Edits to a minibinder against deoxycytidylate deaminase

The target is deoxycytidylate deaminase.

Target sequence: MASVGACIVNKFKRIVGLGYNGFPDNIPDNDDKLPWGKSSEKDADGNVQNKHLYVCHAEMNAIVNKLSVDITGCTMYTTLFPCNECAKLICQSRLGKVVYLKRKDEDDEGKNKAAENMFKMGGIQMV

Starting binder sequence: QEEEEEKEEKEDRAVAKALEALTGAMNVIFKASGSSSSSSSSAFAIAKSILQQALDEAFAKAEQ

The two are predicted to dock like this:
């Protein structure tokens, strides 16, 4: 998976949240229990060997690991436009603005469009 | 009004570029070490400090 990072910055220009994409904290990266591949096929045990099922997105990690009690109105900077699931977290955290560096060339199953709609309806500025 | 938006956009772009540069380095370090992405680790604390410094420089650049 490409390098993805996110940070949350308050009105005083201080970082109050920081996250990188990765497996959940309680799961060792050097354990074979979770895949890093991209397969939609099930193995003999019914497991799908697709890292996207398990990887925590940078946006989620920044929000979950926030360093401030209240991040309402803060700006999130991210290297990749948020997927629909991260957009839900951004809305529920009441962030005021999302600044992204890149978007995927293809909108996988309308996820980016759904995120855009949630930001527009929720009054979250996109830059 | 228009001047304020242009300045804010410059600041936002500078911060996003700094984040991208640092994210690439940190993701490589975390993957190479085999570590979980733990927010309480020493590597995380160092990354936050470095990013804050880069953020401060980006904001200062956007001001001038």
């Amino acid at each position: 998976m490409a390098s993805v990072g996110a940070c949350i910055v308050n009105k005083f220009k201080r970082i109050v949240g920081l996250g990188y994409n990765g497996f959940p904290d309680n799961i060792p990266d050097n354990d074979d229990k979770l895949p890093w591949g991209k397969s939609s096929e099930k193995d003999a045990d019914g497991n799908v060997q697709n890292k996207h099922l398990y990887v925590c997105h940078a946006e989620m990690n920044a929000i979950v690991n926030k360093l401030s009690v209240d991040i309402t109105g803060c700006t999130m900077y991210t290297t990749l436009f948020p997927c629909n699931e991260c957009a839900k977290l951004i809305c529920q955290s009441r962030l005021g603005k999302v600044v992204y560096l890149k978007r995927k060339d293809e909108d996988d199953e309308g996820k980016n469009k759904a995120a855009e709609n949630m930001f527009k309806m929720g009054g979250i500025q996109m830059v | 009004q228009e001047e304020e938006e242009e300045k804010e956009e410059k600041e936002d772009r500078a911060v996003a570029k700094a984040l991208e540069a640092l994210t690439g380095a940190m993701n490589v370090i975390f993957k190479a070490s085999g570590s979980s992405s733990s927010s309480s680790s020493s590597a995380f604390a160092i990354a936050k400090s470095i990013l804050q410094q880069a953020l401060d420089e980006a904001f200062a650049k956007a001001e001038q």

Nothing here has been measured: all structures and effects on binding are computed predictions.

Trial 1 makes the edit N27I, which is predicted to improve binding. In the binder's first helix, Asn27 only grazes the target's Ser3 and Tyr20, whereas Ile27 rests against both. A branched hydrocarbon probably suits the tyrosine ring better than a polar amide does. This design becomes the baseline.

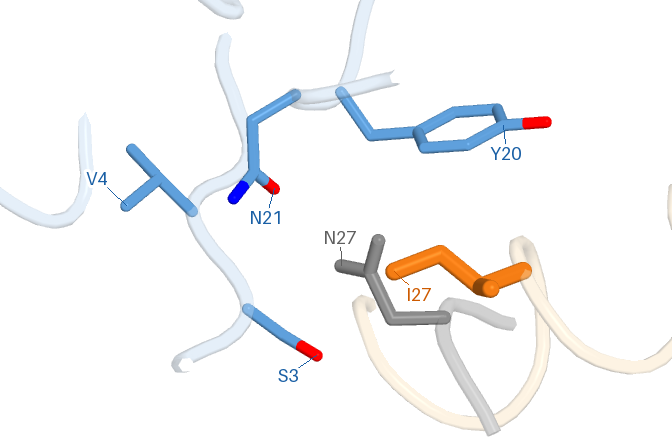
N27I near target Ser3 and Tyr20, with the old side chain gray, the new one orange and target residues blue. Here and below, any dashes link polar atoms that lie close in one sampled model; a bond that most other predictions lack is treated as absent in the text.

Trial 2 combines L51M and F59E in the second helix, and predicted affinity is essentially unchanged. Leu51 meets the target's Cys7 and Ile15, while methionine keeps only Ile15. Glu59 lies against target Lys13 as the phenylalanine does, but forms no salt bridge despite its complementary charge. Neither edit is kept.

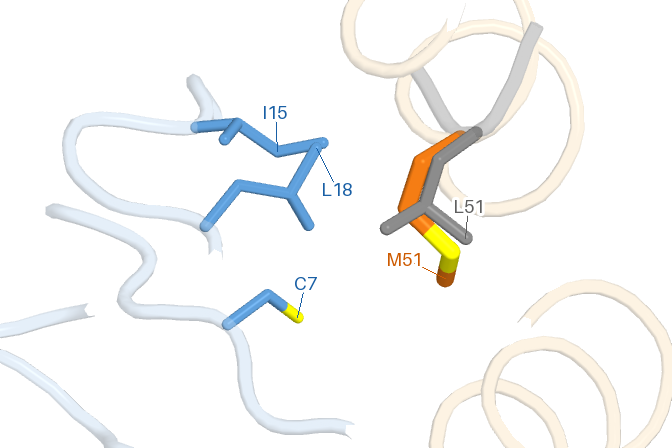
L51M with target Cys7, Ile15 and Leu18.

Trial 3, with E11L and S35T, is expected to bind about as well as the baseline. In the first helix, Leu11 trades a salt bridge to the target's Lys13 for nonpolar contact with the same residue, which may be an even exchange. Thr35, in the loop between the helices, merely brushes target Tyr20. The baseline stands.

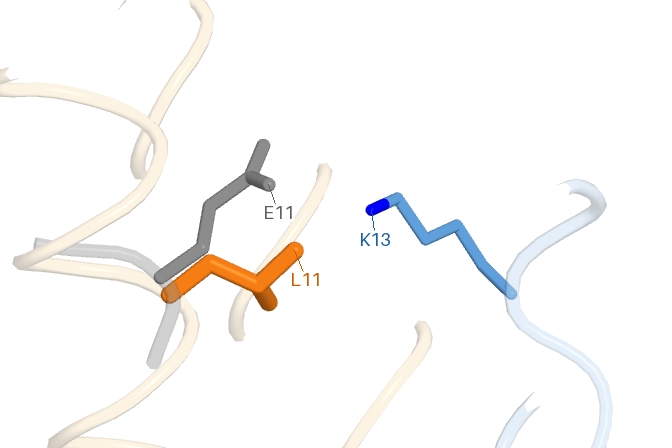
E11L beside target Lys13.

Trial 4 pairs V15I with E20H, and predicted binding stays about level. Both sit in the first helix. Ile15 lies against the target's Tyr77, as valine does. His20 keeps the glutamate's contacts with target Thr79 and Leu101 but loses its salt bridge to Lys102. Either both edits matter little or their effects cancel, and neither is adopted here.

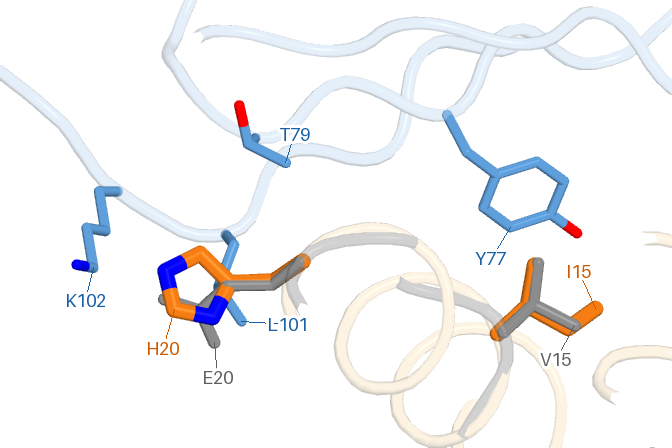
E20H and V15I with target Tyr77, Thr79, Leu101 and Lys102.

Trial 5 introduces D12P and F59P, and predicted affinity falls sharply. Asp12 hydrogen-bonds to the target's Tyr77 and forms a salt bridge with Lys97, but proline does neither, touching only Val99 and Val127. Pro59 loses contact with target Lys13. Proline also lacks the backbone NH that a helix needs, so placing one in each helix probably compounds the loss. Both edits are discarded.

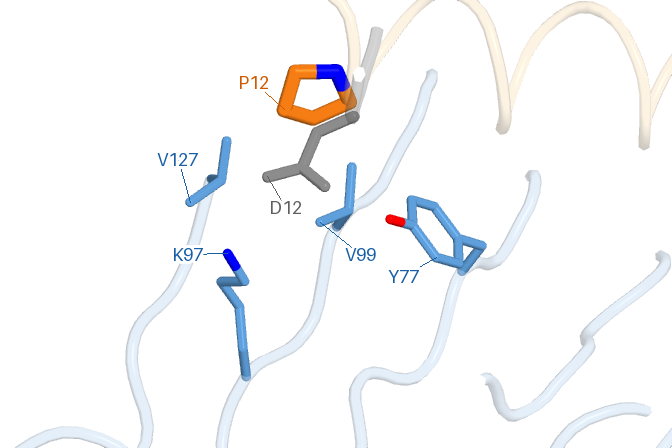
D12P with target Tyr77, Lys97, Val99 and Val127.

Trial 6, A16M with L55R, is predicted to impair binding severely. In the first helix, the small Ala16 gives way to a methionine that spreads across the target's Tyr77 to Thr79 and Val99 to Leu101. In the second, Arg55 leaves target Ile15 and hydrogen-bonds to the backbone of Lys13. The binder shifts, losing the bond from its own Gln52 to that backbone and the salt bridge from its Glu20. Either long side chain may be displacing it, and both are dropped.

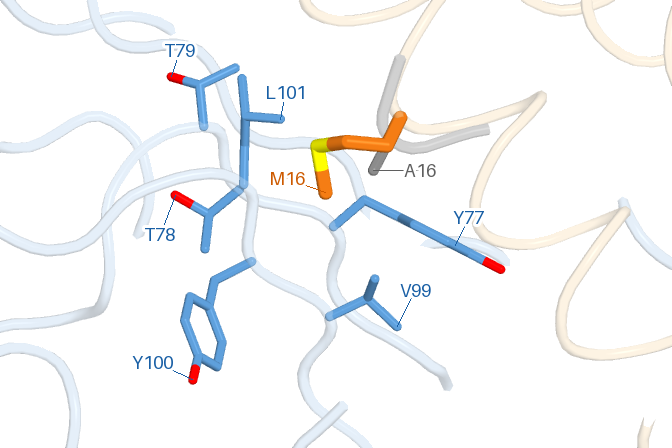
A16M with target Tyr77, Thr79, Val99 and Leu101.

Trial 7 carries V15L and D56N and is expected to be a weaker binder. Leu15 still meets the target's Tyr77, but the neutral Asn56, in the second helix, gives up the aspartate's salt bridge to target Arg14. That lost charge pair is the more visible explanation, although a poorer fit of leucine cannot be excluded. The baseline is retained.

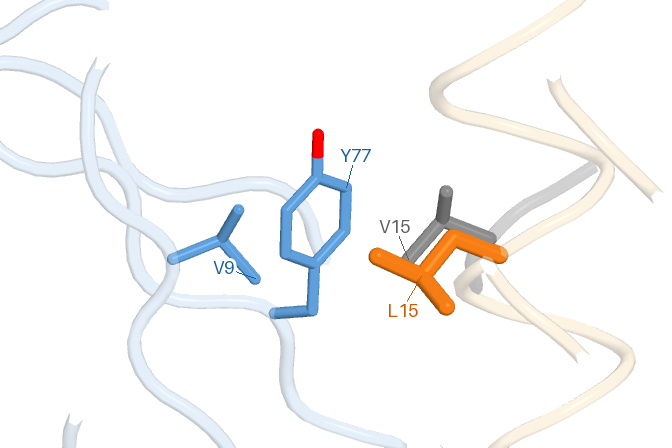
V15L with target Val9 and Tyr77.

Trial 8 combines E3T, V15I and S35G, and predicted affinity rises. Position 3, near the binder's N-terminus, has no lasting target contact before or after, and Ile15 keeps the contact with target Tyr77. The visible change is in the loop, where the backbone of Gly35 hydrogen-bonds to target Tyr20 and the binder's Ser37 gains hydrogen bonds to target Asn65. Glycine's flexibility may let the loop settle, though its contribution is not isolated. All three edits enter the baseline.

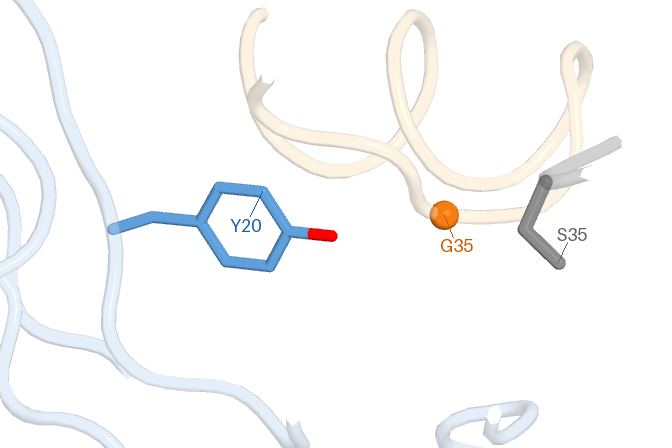
S35G near target Tyr20, with the old binder overlaid on the new pose.

Trial 9 places R13F and L19Y in the first helix and is expected to be a much weaker binder. Phe13 adds only glancing contact near the target's Leu101. Leu19 nestles against target Gly5 to Cys7 and Tyr77 to Thr79. Tyrosine gains hydrogen bonds to the backbone of target Ala6 and Gly19 but loses Tyr77 and Thr78, and the binder's loop lets go of target Asp25. The ring may be too large for this site. Neither edit is kept.

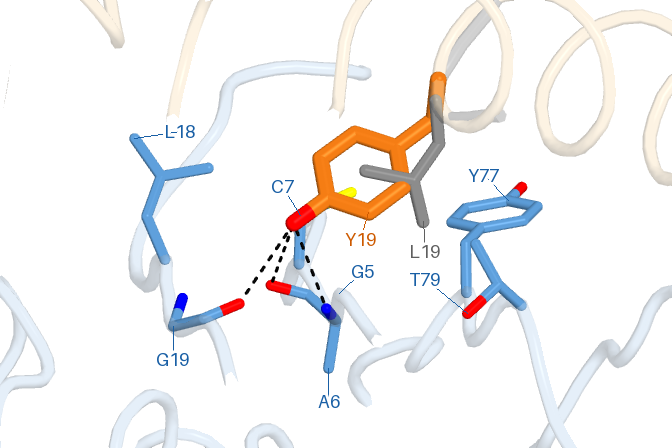
L19Y with target Ala6, Cys7, Gly19, Tyr77 and Thr79.

Trial 10 makes the single edit S40R, which is predicted to impair binding. Ser40, in the loop, has no lasting target contact, and arginine only skims the target's Tyr20, Asp25 and Asn26. Meanwhile the binder's Gly35, Ser36 and Ser37 lose hydrogen bonds to target Tyr20 or Asp25, suggesting that the bulky residue unsettles the loop. Serine stays.

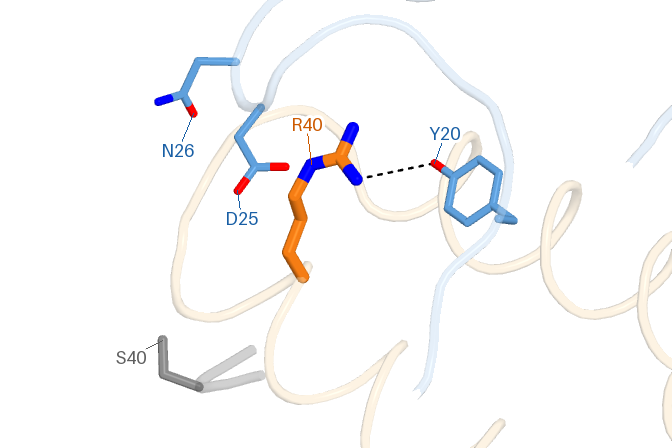
S40R near target Tyr20, Asp25 and Asn26, with the old binder overlaid on the new pose.

With S36D and L55V in trial 11, predicted affinity rises. The contacts do not explain why. Asp36 replaces a hydrogen bond to the target's Asp25 with a close approach of like charges, and the binder's Gly35 loses its bond to target Tyr20. Val55 keeps the leucine's contact with target Ile15 using a smaller side chain. Both edits are carried forward.

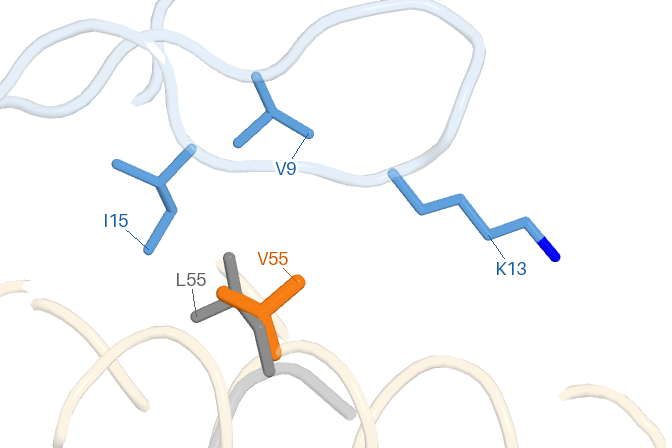
L55V with target Val9, Lys13 and Ile15.

Trial 12 brings together D36N, Q52L and E63Q, which are predicted to impair binding greatly. Asn36 removes the like-charge pairing and bonds to the backbone of target Phe23, but the binder's Ser37 loses hydrogen bonds to target Asp25 and Asn65. In the second helix, Gln52 hydrogen-bonds to the backbone of target Lys13 and Ile15, which a leucine side chain cannot do. Position 63 makes no lasting contact either way. The lost hydrogen bonds are the likely cost, and the baseline stands.

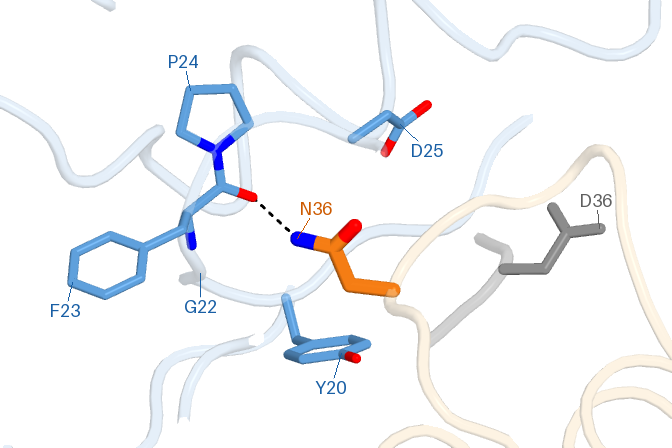
D36N near target Phe23 and Asp25, with the old binder overlaid on the new pose.

In trial 13, K31W, F44L and V55T give a large fall in predicted affinity. Trp31, in the first helix, forfeits the lysine's salt bridge to the target's Asp29. In the second helix, Leu44 keeps target Leu18 but exchanges Leu67 for Tyr20, and the more polar Thr55 has only slight contact with target Ile15. Any of these could contribute, and none is kept.

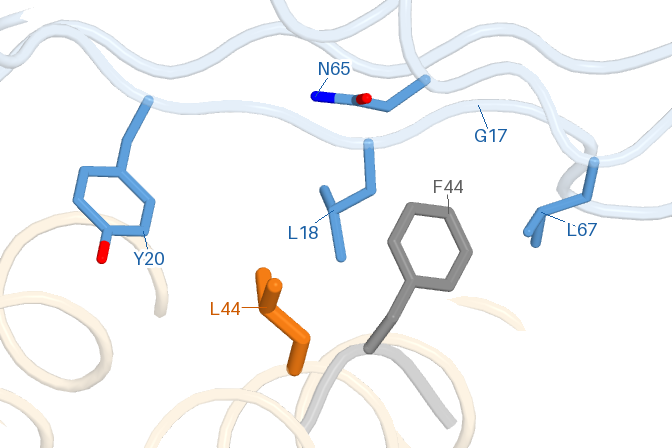
F44L with target Leu18, Tyr20 and Leu67.

Trial 14, with L51F and Q52L, is expected to be a far weaker binder. Phe51 adds the target's Leu18 to the leucine's contacts with Cys7 and Ile15, while Leu52 again lacks the glutamine's hydrogen bonds to the target backbone. Both designs containing Q52L fare badly, which suggests that those bonds matter, although the edit is never tested alone. The baseline is unchanged.

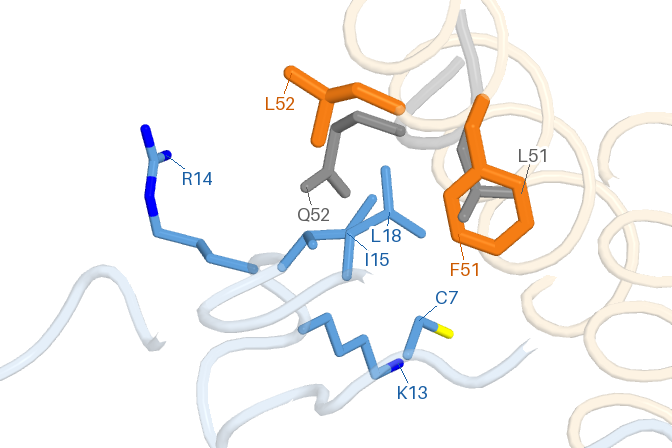
L51F and Q52L with target Cys7, Lys13, Ile15 and Leu18.

Trial 15 makes E9L and A16V in the first helix, and the pair is predicted to improve binding. Leu9 gains only a light touch on the target's Val127. Ala16 meets target Leu101, whereas valine also reaches Val99 and Tyr100. A modest increase in size plausibly fills this nonpolar site without the displacement seen in the methionine design. Both edits join the baseline.

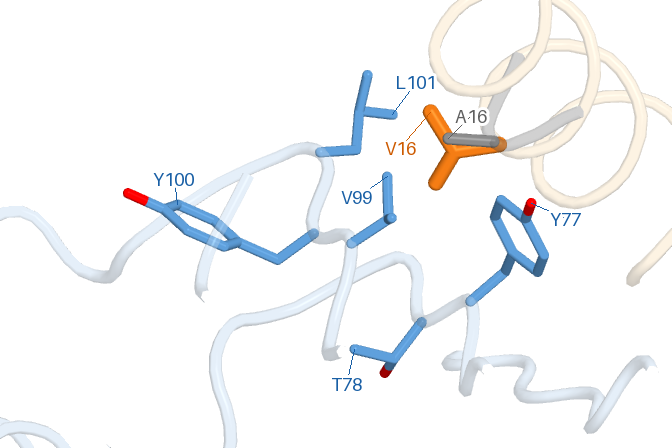
A16V with target Val99, Tyr100 and Leu101.

Trial 16 combines S40R with A47S, and predicted affinity falls. Arg40 now forms a salt bridge with the target's Asp25, but the binder's Ser37 loses its hydrogen bonds to that residue. Ser47, in the second helix, only grazes target Leu18, as alanine does. As in trial 10, arginine seems to cost the loop more than it adds, so both edits are dropped.

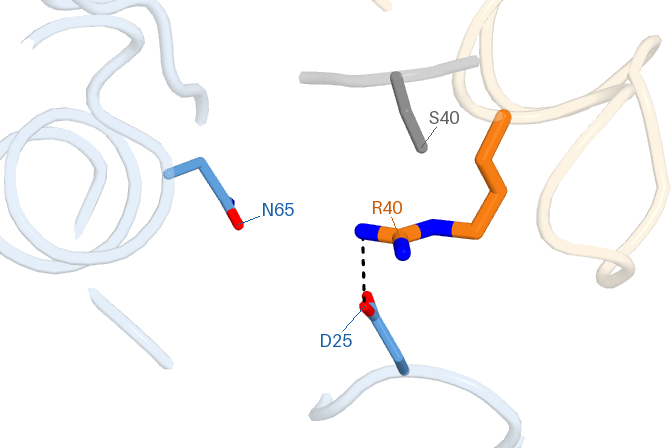
S40R near target Asp25 and Asn65, with the old binder overlaid on the new pose.

The best design overall comes from trial 15 and carries E3T, E9L, V15I, A16V, N27I, S35G, S36D and L55V. It is expected to be a much stronger binder than the starting design, and its interface is predicted with confidence.

Final binder sequence: QETEEEKELKEDRAIVKALEALTGAMIVIFKASGGDSSSSSSAFAIAKSILQQAVDEAFAKAEQ

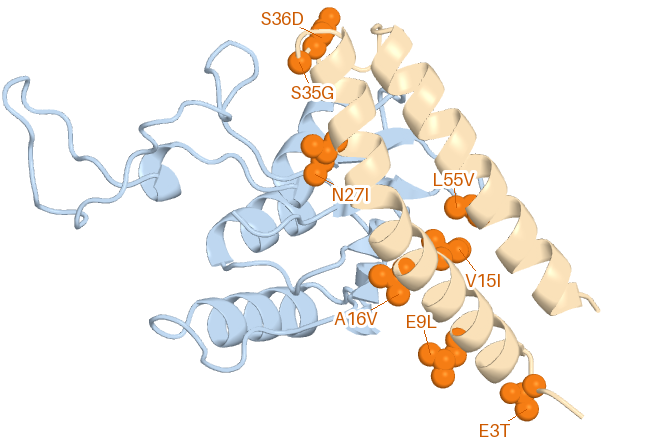
The final complex, with the target pale blue, the binder pale orange and side chains that differ from the start as orange spheres.

The predictions favor compact nonpolar side chains along the binder's first helix: Ile15 against target Tyr77, Val16 against Val99 to Leu101, Leu19 between the strands bearing Gly5 and Tyr77, and Ile27 against Tyr20. On the second helix, they favor Phe44 against target Leu18 and Leu67, with Leu51 and Val55 around target Ile15. Of these, only the preference at position 27 rests on a single edit.

The favored polar anchors are Asp12 for target Tyr77 and Lys97, Lys31 for target Asp29, and Gln52 for the backbone of target Lys13 and Ile15. The loop does best with small residues at 35 and 40 and with Ser37 bonded to target Asp25 and Asn65. The predictions argue against helical prolines, arginine at 40, leucine at 52 and, less certainly, bulky residues at 16, 19 and 55, whose new contacts come with the loss of established ones.